The target is a WYL domain-containing protein, and the site in question lies mostly on its β-strands. The binder is an antibody Fv. All structures and effects on binding described here come from computational prediction, not laboratory measurement.

Target sequence: MLEKYVGQIVEIVYMDRKGKLSHRQIEVHRVQNGLIRATCLQTGQPRVFRLDHVLAWHPVTRTA

Starting design: VH: QVQLVQSGAEVKKPGASVKVSCKASGYTFTNDFINWMRQAPGQGLEWMGWIVTNNGKTKYADKFQGRVTFTLDTSISTAYMELSRLRSDDTAVYYCARYRFGLSFALGYWGQGTLVTVSS VL: DVVMTQSPLSLPVTLGQPASISCRSSQSLVDSNGITYLHWYLQKPGQSPQLLIYKVSNRASGVPDRFSGSGSGTDFTLKISRVEAEDVGVYYCMQSNVSSGTFGQGTKLEIK

This is the structural model for those sequences.
């Protein structure tokens, strides 16, 4: 599902390894082997997310 | 138009269970959080927990842990709340509500409420 | 769990006068991304609650600009610059950290 949004910005709800939830905007670069390589837009930093730890997601719609 | 429509009022005896339904329309149900709240007569709002419509993962407030179960039927876009071993102090209006991503998880859409009366 | 404390619990106000409602949390509501999940709801008599303010200071669609929210960390305020009759009801602050939710006790606004 997230694979089709490579190159796009997605809002996600992510569960970290301690079970804590966070809301993030990420720019998806690659989805491979159950991992999401992305840039976290709040920090501007690259980060790897586990696909199976994404509880909910919504593509961010940009209109010109 | 987003709507949450709940099942009708219920009257129960102590010790029974109740199951309230919350049918969603006007949006994609399977990528969302449905929250449950209740409000006893003359009292404030109390959060009971949520369910993730994408995978059925739940979080229950500690007060209700062990007595409440949230379930889904995604084929009819419906969430359910079942509360067991009812007591008179469970008499309340029960609400479902939807988090919206665009509002940073504010509860933007609420059901109309379901009165559950528990009396001996 | 996070405890949300509102004051006052009862707020009689003269029409046209300002009103202010305080909300305090037992811990900071700012997440690791700098987002503060503090919202305000109005429950008019006989109705379901409705979203008024989200993320501290953002008015929901259709909410008049006489409503404003402010605050940070643990201390938050909802203000009504000029109270109108339609503003009667119970106001709730809520933290809605995705992992849990908690409401304040409610503030009943009445016209005196």
């Amino acid at each position: 599902m997230l694979e089709k949004y490579v190159g796009q910005i997605v809002e996600i709800v992510y569960m970290d390894r301690k079970g804590k939830l966070s809301h993030r905007q990420i720019e998806v670069h690659r989805v491979q082997n159950g991992l999401i390589r992305a840039t976290c837009l709040q920090t501007g930093q690259p980060r790897v997310f586990r696909l199976d730890h994404v509880l909910a997601w919504h593509p961010v719609t940009r209109t010109a | 138009q987003v709507q949450l429509v709940q099942s009708g009022a219920e009257v129960k005896k102590p010790g029974a269970s109740v199951k309230v339904s919350c049918k969603a329309s006007g949006y994609t149900f399977t990528n969302d959080f449905i929250n449950w709240m209740r409000q006893a007569p003359g009292q404030g709002l109390e959060w009971m927990g949520w369910i993730v419509t994408n995978n059925g993962k739940t979080k229950y407030a500690d007060k209700f842990q062990g007595r409440v179960t949230f379930t889904l039927d995604t084929s009819i876009s419906t969430a359910y709340m079942e509360l067991s071993r009812l007591r008179s102090d469970d008499t309340a209006v029960y609400y479902c509500a939807r988090y919206r991503f665009g509002l940073s998880f504010a509860l933007g859409y609420w059901g109309q409420g379901t009165l559950v009366t528990v009396s001996s | 769990d996070v405890v949300m404390t509102q004051s006052p619990l009862s707020l009689p106000v003269t029409l046209g006068q300002p009103a202010s409602i305080s909300c305090r949390s037992s811990q900071s509501l700012v997440d690791s991304n700098g987002i503060t999940y503090l919202h305000w709801y109005l429950q008019k008599p006989g109705q379901s609650p409705q979203l008024l303010i989200y993320k501290v200071s953002n008015r929901a669609s259709g909410v008049p600009d006489r409503f404003s929210g402010s605050g940070s960390g643990t201390d938050f305020t909802l203000k009504i610059s000029r109270v109108e009759a339609e503003d009667v009801g119970v106001y709730y602050c809520m933290q809605s950290n995705v992992s849990s939710g908690t409401f304040g006790q409610g503030t009943k606004l009445e016209i005196k």

Numbering runs sequentially along each chain. Binder residues are marked heavy or light, and unmarked residues belong to the target. The site combines nonpolar V13, L21, L55, A56 and W57 with polar E11, H23 and H58.

## Candidate 1

Heavy W50→P replaces a CDR-H2 residue that grazes L21, and heavy F101→Y alters a CDR-H3 ring lying against V13, A56, W57 and H58. The predicted effect on binding, judged against the starting design, is a reduction. No reliable pose emerges. Proline may disturb the binder's backbone, but neither substitution is tested alone.

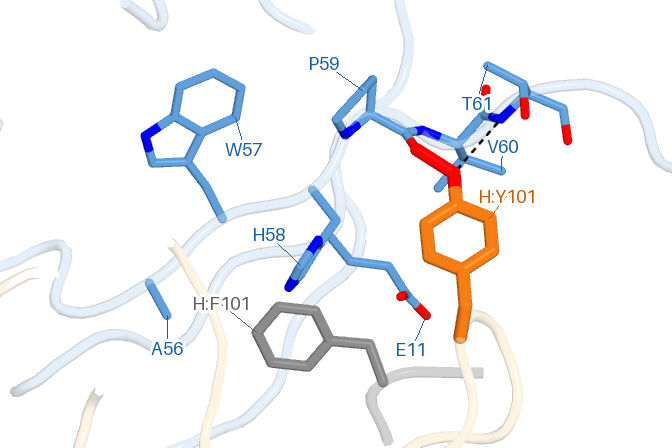
Heavy F101→Y near A56, W57 and H58, with the old side chain gray, the new one orange and target residues blue. Here and below, any dashes link polar atoms that lie close in one sampled model; a bond that most other predictions lack is treated as absent in the text.

## Candidate 2

Light V98→F enlarges a CDR-L3 residue with no steady target contact. The computed verdict is inconsequential. The ring reaches K20 and heavy S104 hydrogen-bonds to H23, but light S99 leaves L21, so gains and losses may cancel.

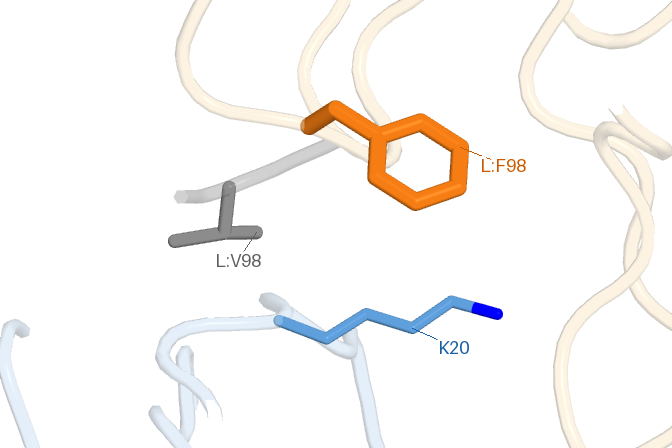
Light V98→F beside K20, with the old binder laid onto the new pose.

## Candidate 3

Heavy N54→S shortens a CDR-H2 residue that brushes L55. If it is introduced, binding is expected to stay about the same. Serine hydrogen-bonds to the L55 backbone, perhaps offset by light S99 losing L21. The starting design remains the running best.

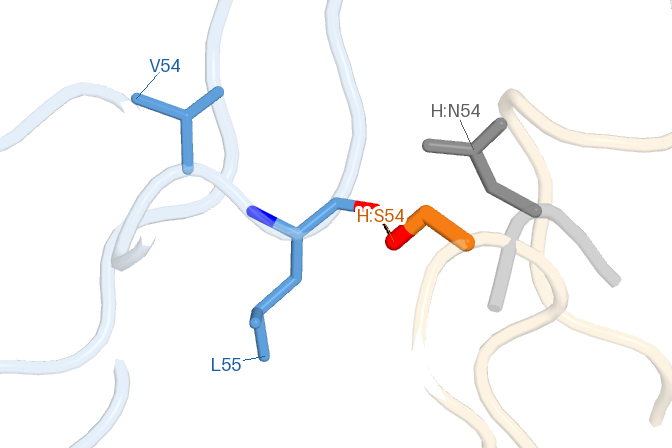
Heavy N54→S beside V54 and L55.

## Candidate 4

Heavy F101→W enlarges the ring on V13, A56, W57 and H58, while heavy G102→P replaces a neighbor with no steady contact. The predicted effect on binding is a large improvement, and both are carried forward.

In a shifted pose, tryptophan rests on E11, A56 and H58, and proline grazes E11. Heavy F105 loses V13, and light S99 loses L21. A broader ring and a stiffer loop could each help, but their shares cannot be separated.

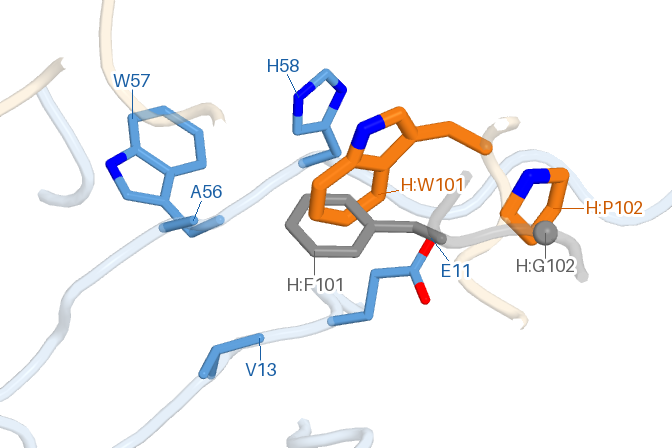
Heavy F101→W and heavy G102→P with E11, V13, A56, W57 and H58.

## Candidate 5

Heavy N31→I changes a CDR-H1 residue that lies against W57 and shares a backbone-to-backbone hydrogen bond with it. The variant is modelled as detrimental. Isoleucine still touches W57, but the bond is lost, and a new one from heavy N54 to the V54 backbone apparently fails to compensate.

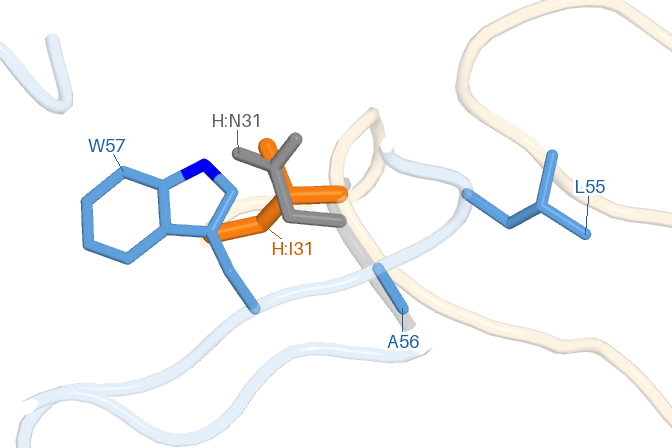
Heavy N31→I beside L55, A56 and W57.

## Candidate 6

Light N33→G removes a CDR-L1 side chain that contacts Q42. With this substitution, binding is predicted to improve, giving a new running best. Glycine hardly reaches Q42, while light Y37 gains H23 and heavy N31 gains A56. Removing bulk may let other residues settle closer.

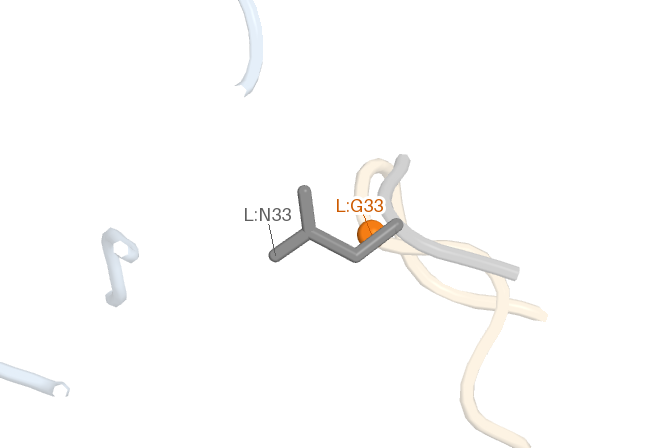
Light N33→G, with the old binder laid onto the new pose and no target residue near enough to draw.

## Candidate 7

Heavy F105→Y adds a hydroxyl to a CDR-H3 ring resting on H23. The computed effect on binding is a large reduction. The pose shifts, tyrosine only skims H23, and heavy N54 loses a hydrogen bond to the L55 backbone. Although heavy W101 gains contacts, these surroundings seem to accommodate the hydroxyl poorly.

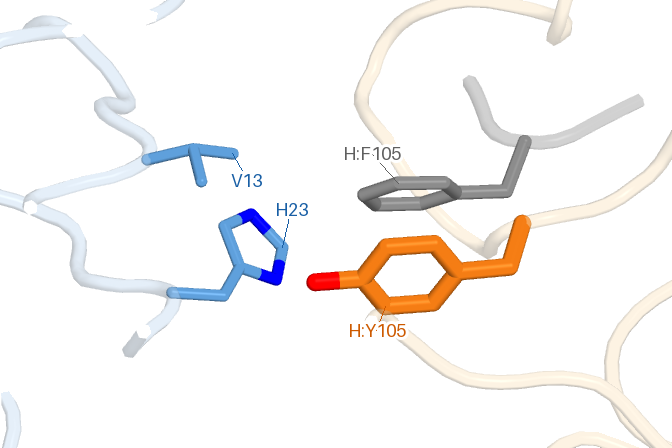
Heavy F105→Y beside V13 and H23.

## Candidate 8

Heavy W101→S, heavy L103→I and heavy F105→S remodel CDR-H3. The tryptophan touches and hydrogen-bonds to H58, the leucine spans E11, I12, V13, H23, A56 and W57, and the phenylalanine meets H23. The predicted verdict is strongly detrimental. No dependable pose results, plausibly because serines cannot replace the lost aromatic surface.

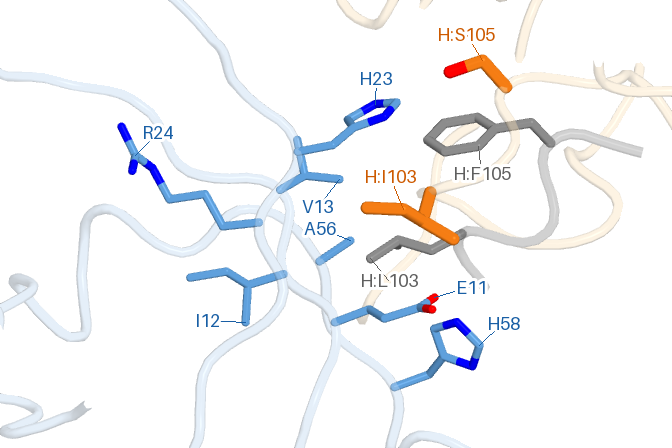
Heavy L103→I and heavy F105→S near E11, V13, H23 and A56.

## Candidate 9

Heavy N31→L alters the contact with A56 and W57, heavy V52→T the CDR-H2 contact with L55, and heavy L103→I the broad contact around V13. If all are introduced, binding is expected to be greatly impaired.

The new leucine keeps the W57 backbone bond and threonine keeps L55, but in the shifted pose isoleucine misses I12, A56 and W57. Its branching next to the backbone may fit poorly, though the cause is not isolated.

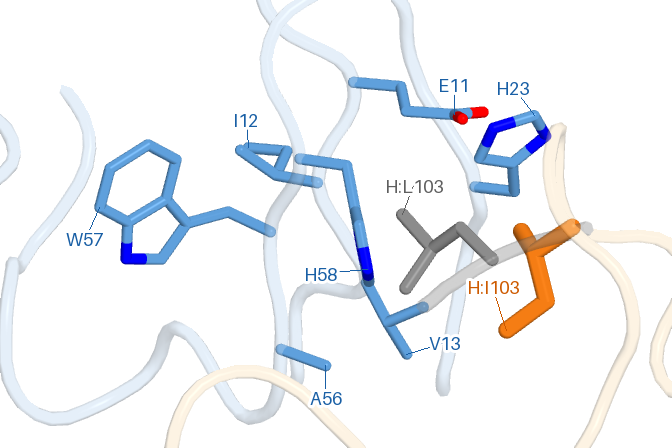
Heavy L103→I among E11, I12, V13, H23, A56 and W57.

## Candidate 10

Heavy N31→F and heavy V52→L add bulk at the contacts with A56, W57 and L55, while heavy P102→N replaces the proline now against H58. The modelled effect on binding is a large reduction. No pose is trustworthy, so crowding and a looser loop remain conjectures.

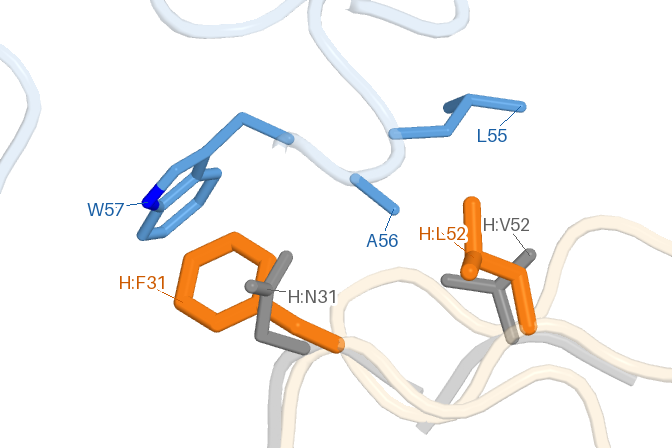
Heavy N31→F and heavy V52→L near L55, A56 and W57, with the variant laid onto the earlier pose.

## Candidate 11

Heavy F33→Y adds a hydroxyl to a CDR-H1 ring on V13 and A56, while heavy F105→Y and light Y37→F alter rings touching H23. The variant is predicted to be detrimental. The pose shifts: heavy Y33 hydrogen-bonds to H23 but leaves A56, heavy Y105 keeps H23, and light F37 disengages. The new bond may not repay the lost packing.

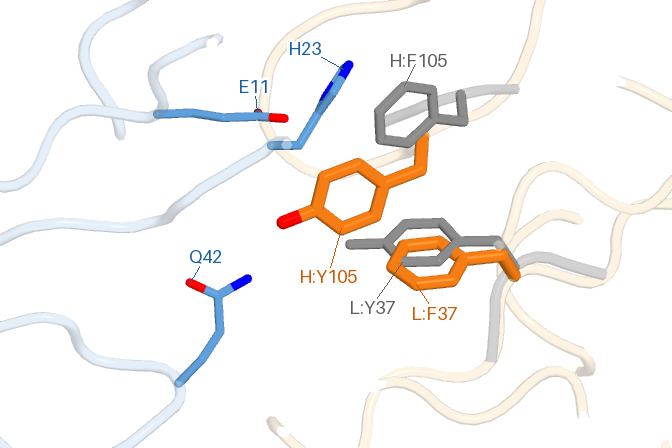
Heavy F105→Y and light Y37→F near E11, H23 and Q42, with the old binder laid onto the new pose.

## Candidate 12

Heavy L103→V shortens the side chain spanning E11, I12, V13, H23, A56 and W57. With valine here, predicted binding is greatly impaired. The pose shifts, and only E11 and H23 remain in reach, with a backbone hydrogen bond to E11. Valine is probably too short to bridge the strands.

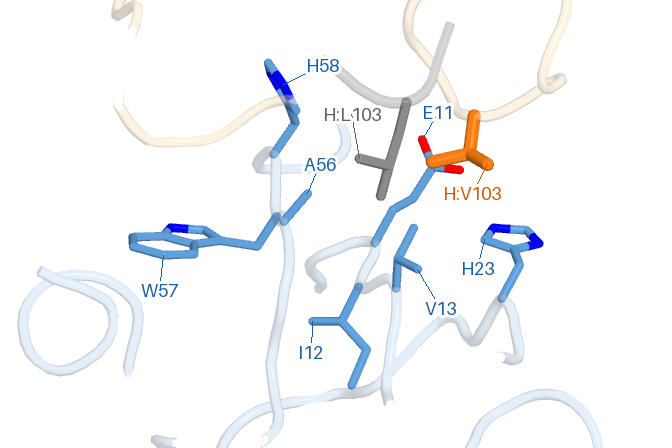
Heavy L103→V among E11, I12, V13, H23, A56 and W57.

## Candidate 13

Heavy L103→Y puts an aromatic ring in place of the same bridging leucine. The expected effect on binding is a large reduction. In a shifted pose, tyrosine likewise keeps only E11 and H23 and forms the backbone bond. Since smaller and larger replacements both lose, leucine's shape seems to matter.

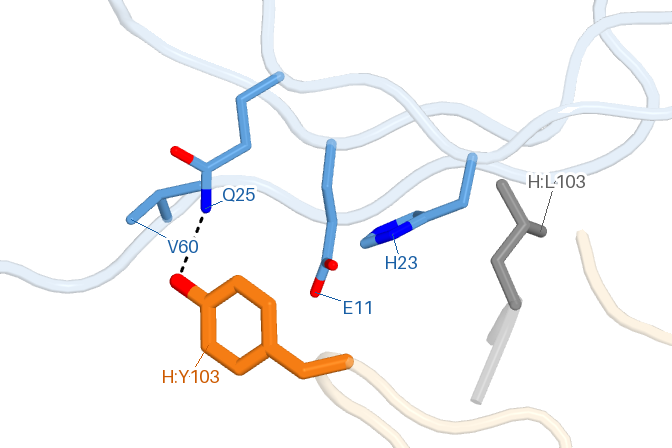
Heavy L103→Y near E11, H23, Q25 and V60, with the old binder laid onto the new pose.

## Candidate 14

Heavy W101→T and heavy F105→Q replace the rings on H58 and H23 with polar side chains. The computed verdict is strongly detrimental. The complex has no credible pose, which again suggests that aromatic surface helps to seat this loop.

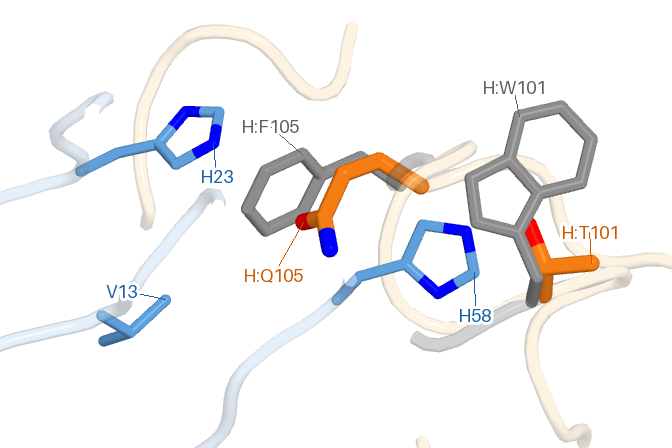
Heavy W101→T and heavy F105→Q near V13, H23 and H58, with the variant laid onto the earlier pose.

## Candidate 15

Heavy F105→Y alters the ring on H23, light N97→D changes a CDR-L3 residue without steady contact, and light V98→F enlarges one now touching V13 and L21. Introduced together, they are predicted to improve binding, and all are carried forward.

The pose shifts, and light F98 covers V13, L21, S22 and H23. Heavy Y105 only grazes H23, light D97 still lacks steady contact, and heavy N31 gains a backbone hydrogen bond to H58. The light-chain ring may take over the packing on H23. Yet light V98→F alone is neutral in the starting design and heavy F105→Y alone is strongly unfavorable, so the credit belongs to the combination.

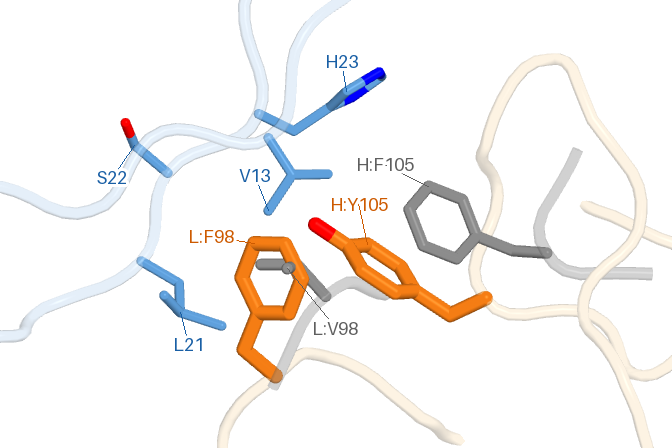
Light V98→F and heavy F105→Y with V13, L21, S22 and H23.

## Candidate 16

Heavy N31→I replaces the partner of A56, W57 and H58, heavy W50→M the ring on L21, and heavy P102→N the proline brushing E11. The predicted effect on binding, against the running best, is a large reduction. Without a reliable pose, contacts cannot explain it.

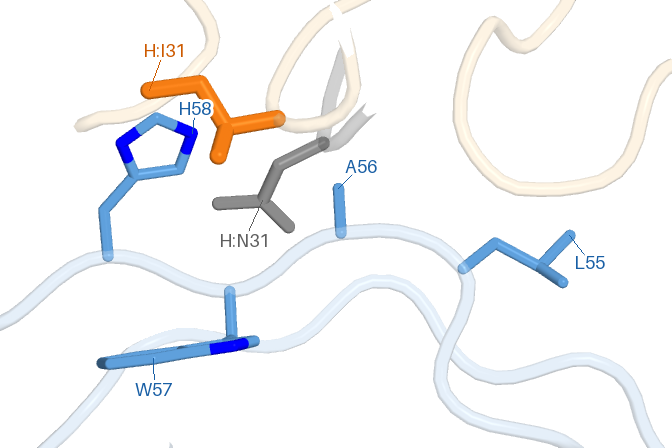
Heavy N31→I near L55, A56, W57 and H58, with the variant laid onto the earlier pose.

## The final design and what the target favors

Candidate 15 is the overall best, with a confidently modelled interface and far better predicted binding than the start. It carries heavy F101→W, heavy G102→P, heavy F105→Y, light N33→G, light N97→D and light V98→F.

Final design: VH: QVQLVQSGAEVKKPGASVKVSCKASGYTFTNDFINWMRQAPGQGLEWMGWIVTNNGKTKYADKFQGRVTFTLDTSISTAYMELSRLRSDDTAVYYCARYRWPLSYALGYWGQGTLVTVSS VL: DVVMTQSPLSLPVTLGQPASISCRSSQSLVDSGGITYLHWYLQKPGQSPQLLIYKVSNRASGVPDRFSGSGSGTDFTLKISRVEAEDVGVYYCMQSDFSSGTFGQGTKLEIK

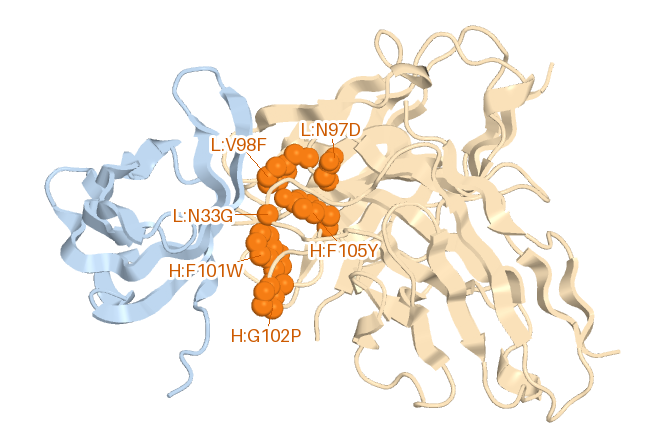
The final complex, with the target pale blue, the binder pale orange and side chains that differ from the start as orange spheres.

The predictions favor aromatic cover across the strands: heavy W101 over E11, V13, A56 and H58, light F98 over V13 and L21 through H23, and heavy F33 and heavy W50 around L21. They favor leucine at heavy 103, beside E11 and H23, and asparagine at heavy 31, bonded to the W57 backbone. Heavy V52, heavy N54 and heavy N55 flank L55, while heavy K57 bonds to the G19 backbone. Proline at heavy 102 and glycine at light 33 may help by shaping their loops.

The predictions disfavor smaller polar replacements for the CDR-H3 rings, resizing heavy L103, and bulky nonpolar residues at heavy 31. They support tyrosine at heavy 105 only alongside the CDR-L3 substitutions, and give little reason to trade broad packing for a new hydrogen bond.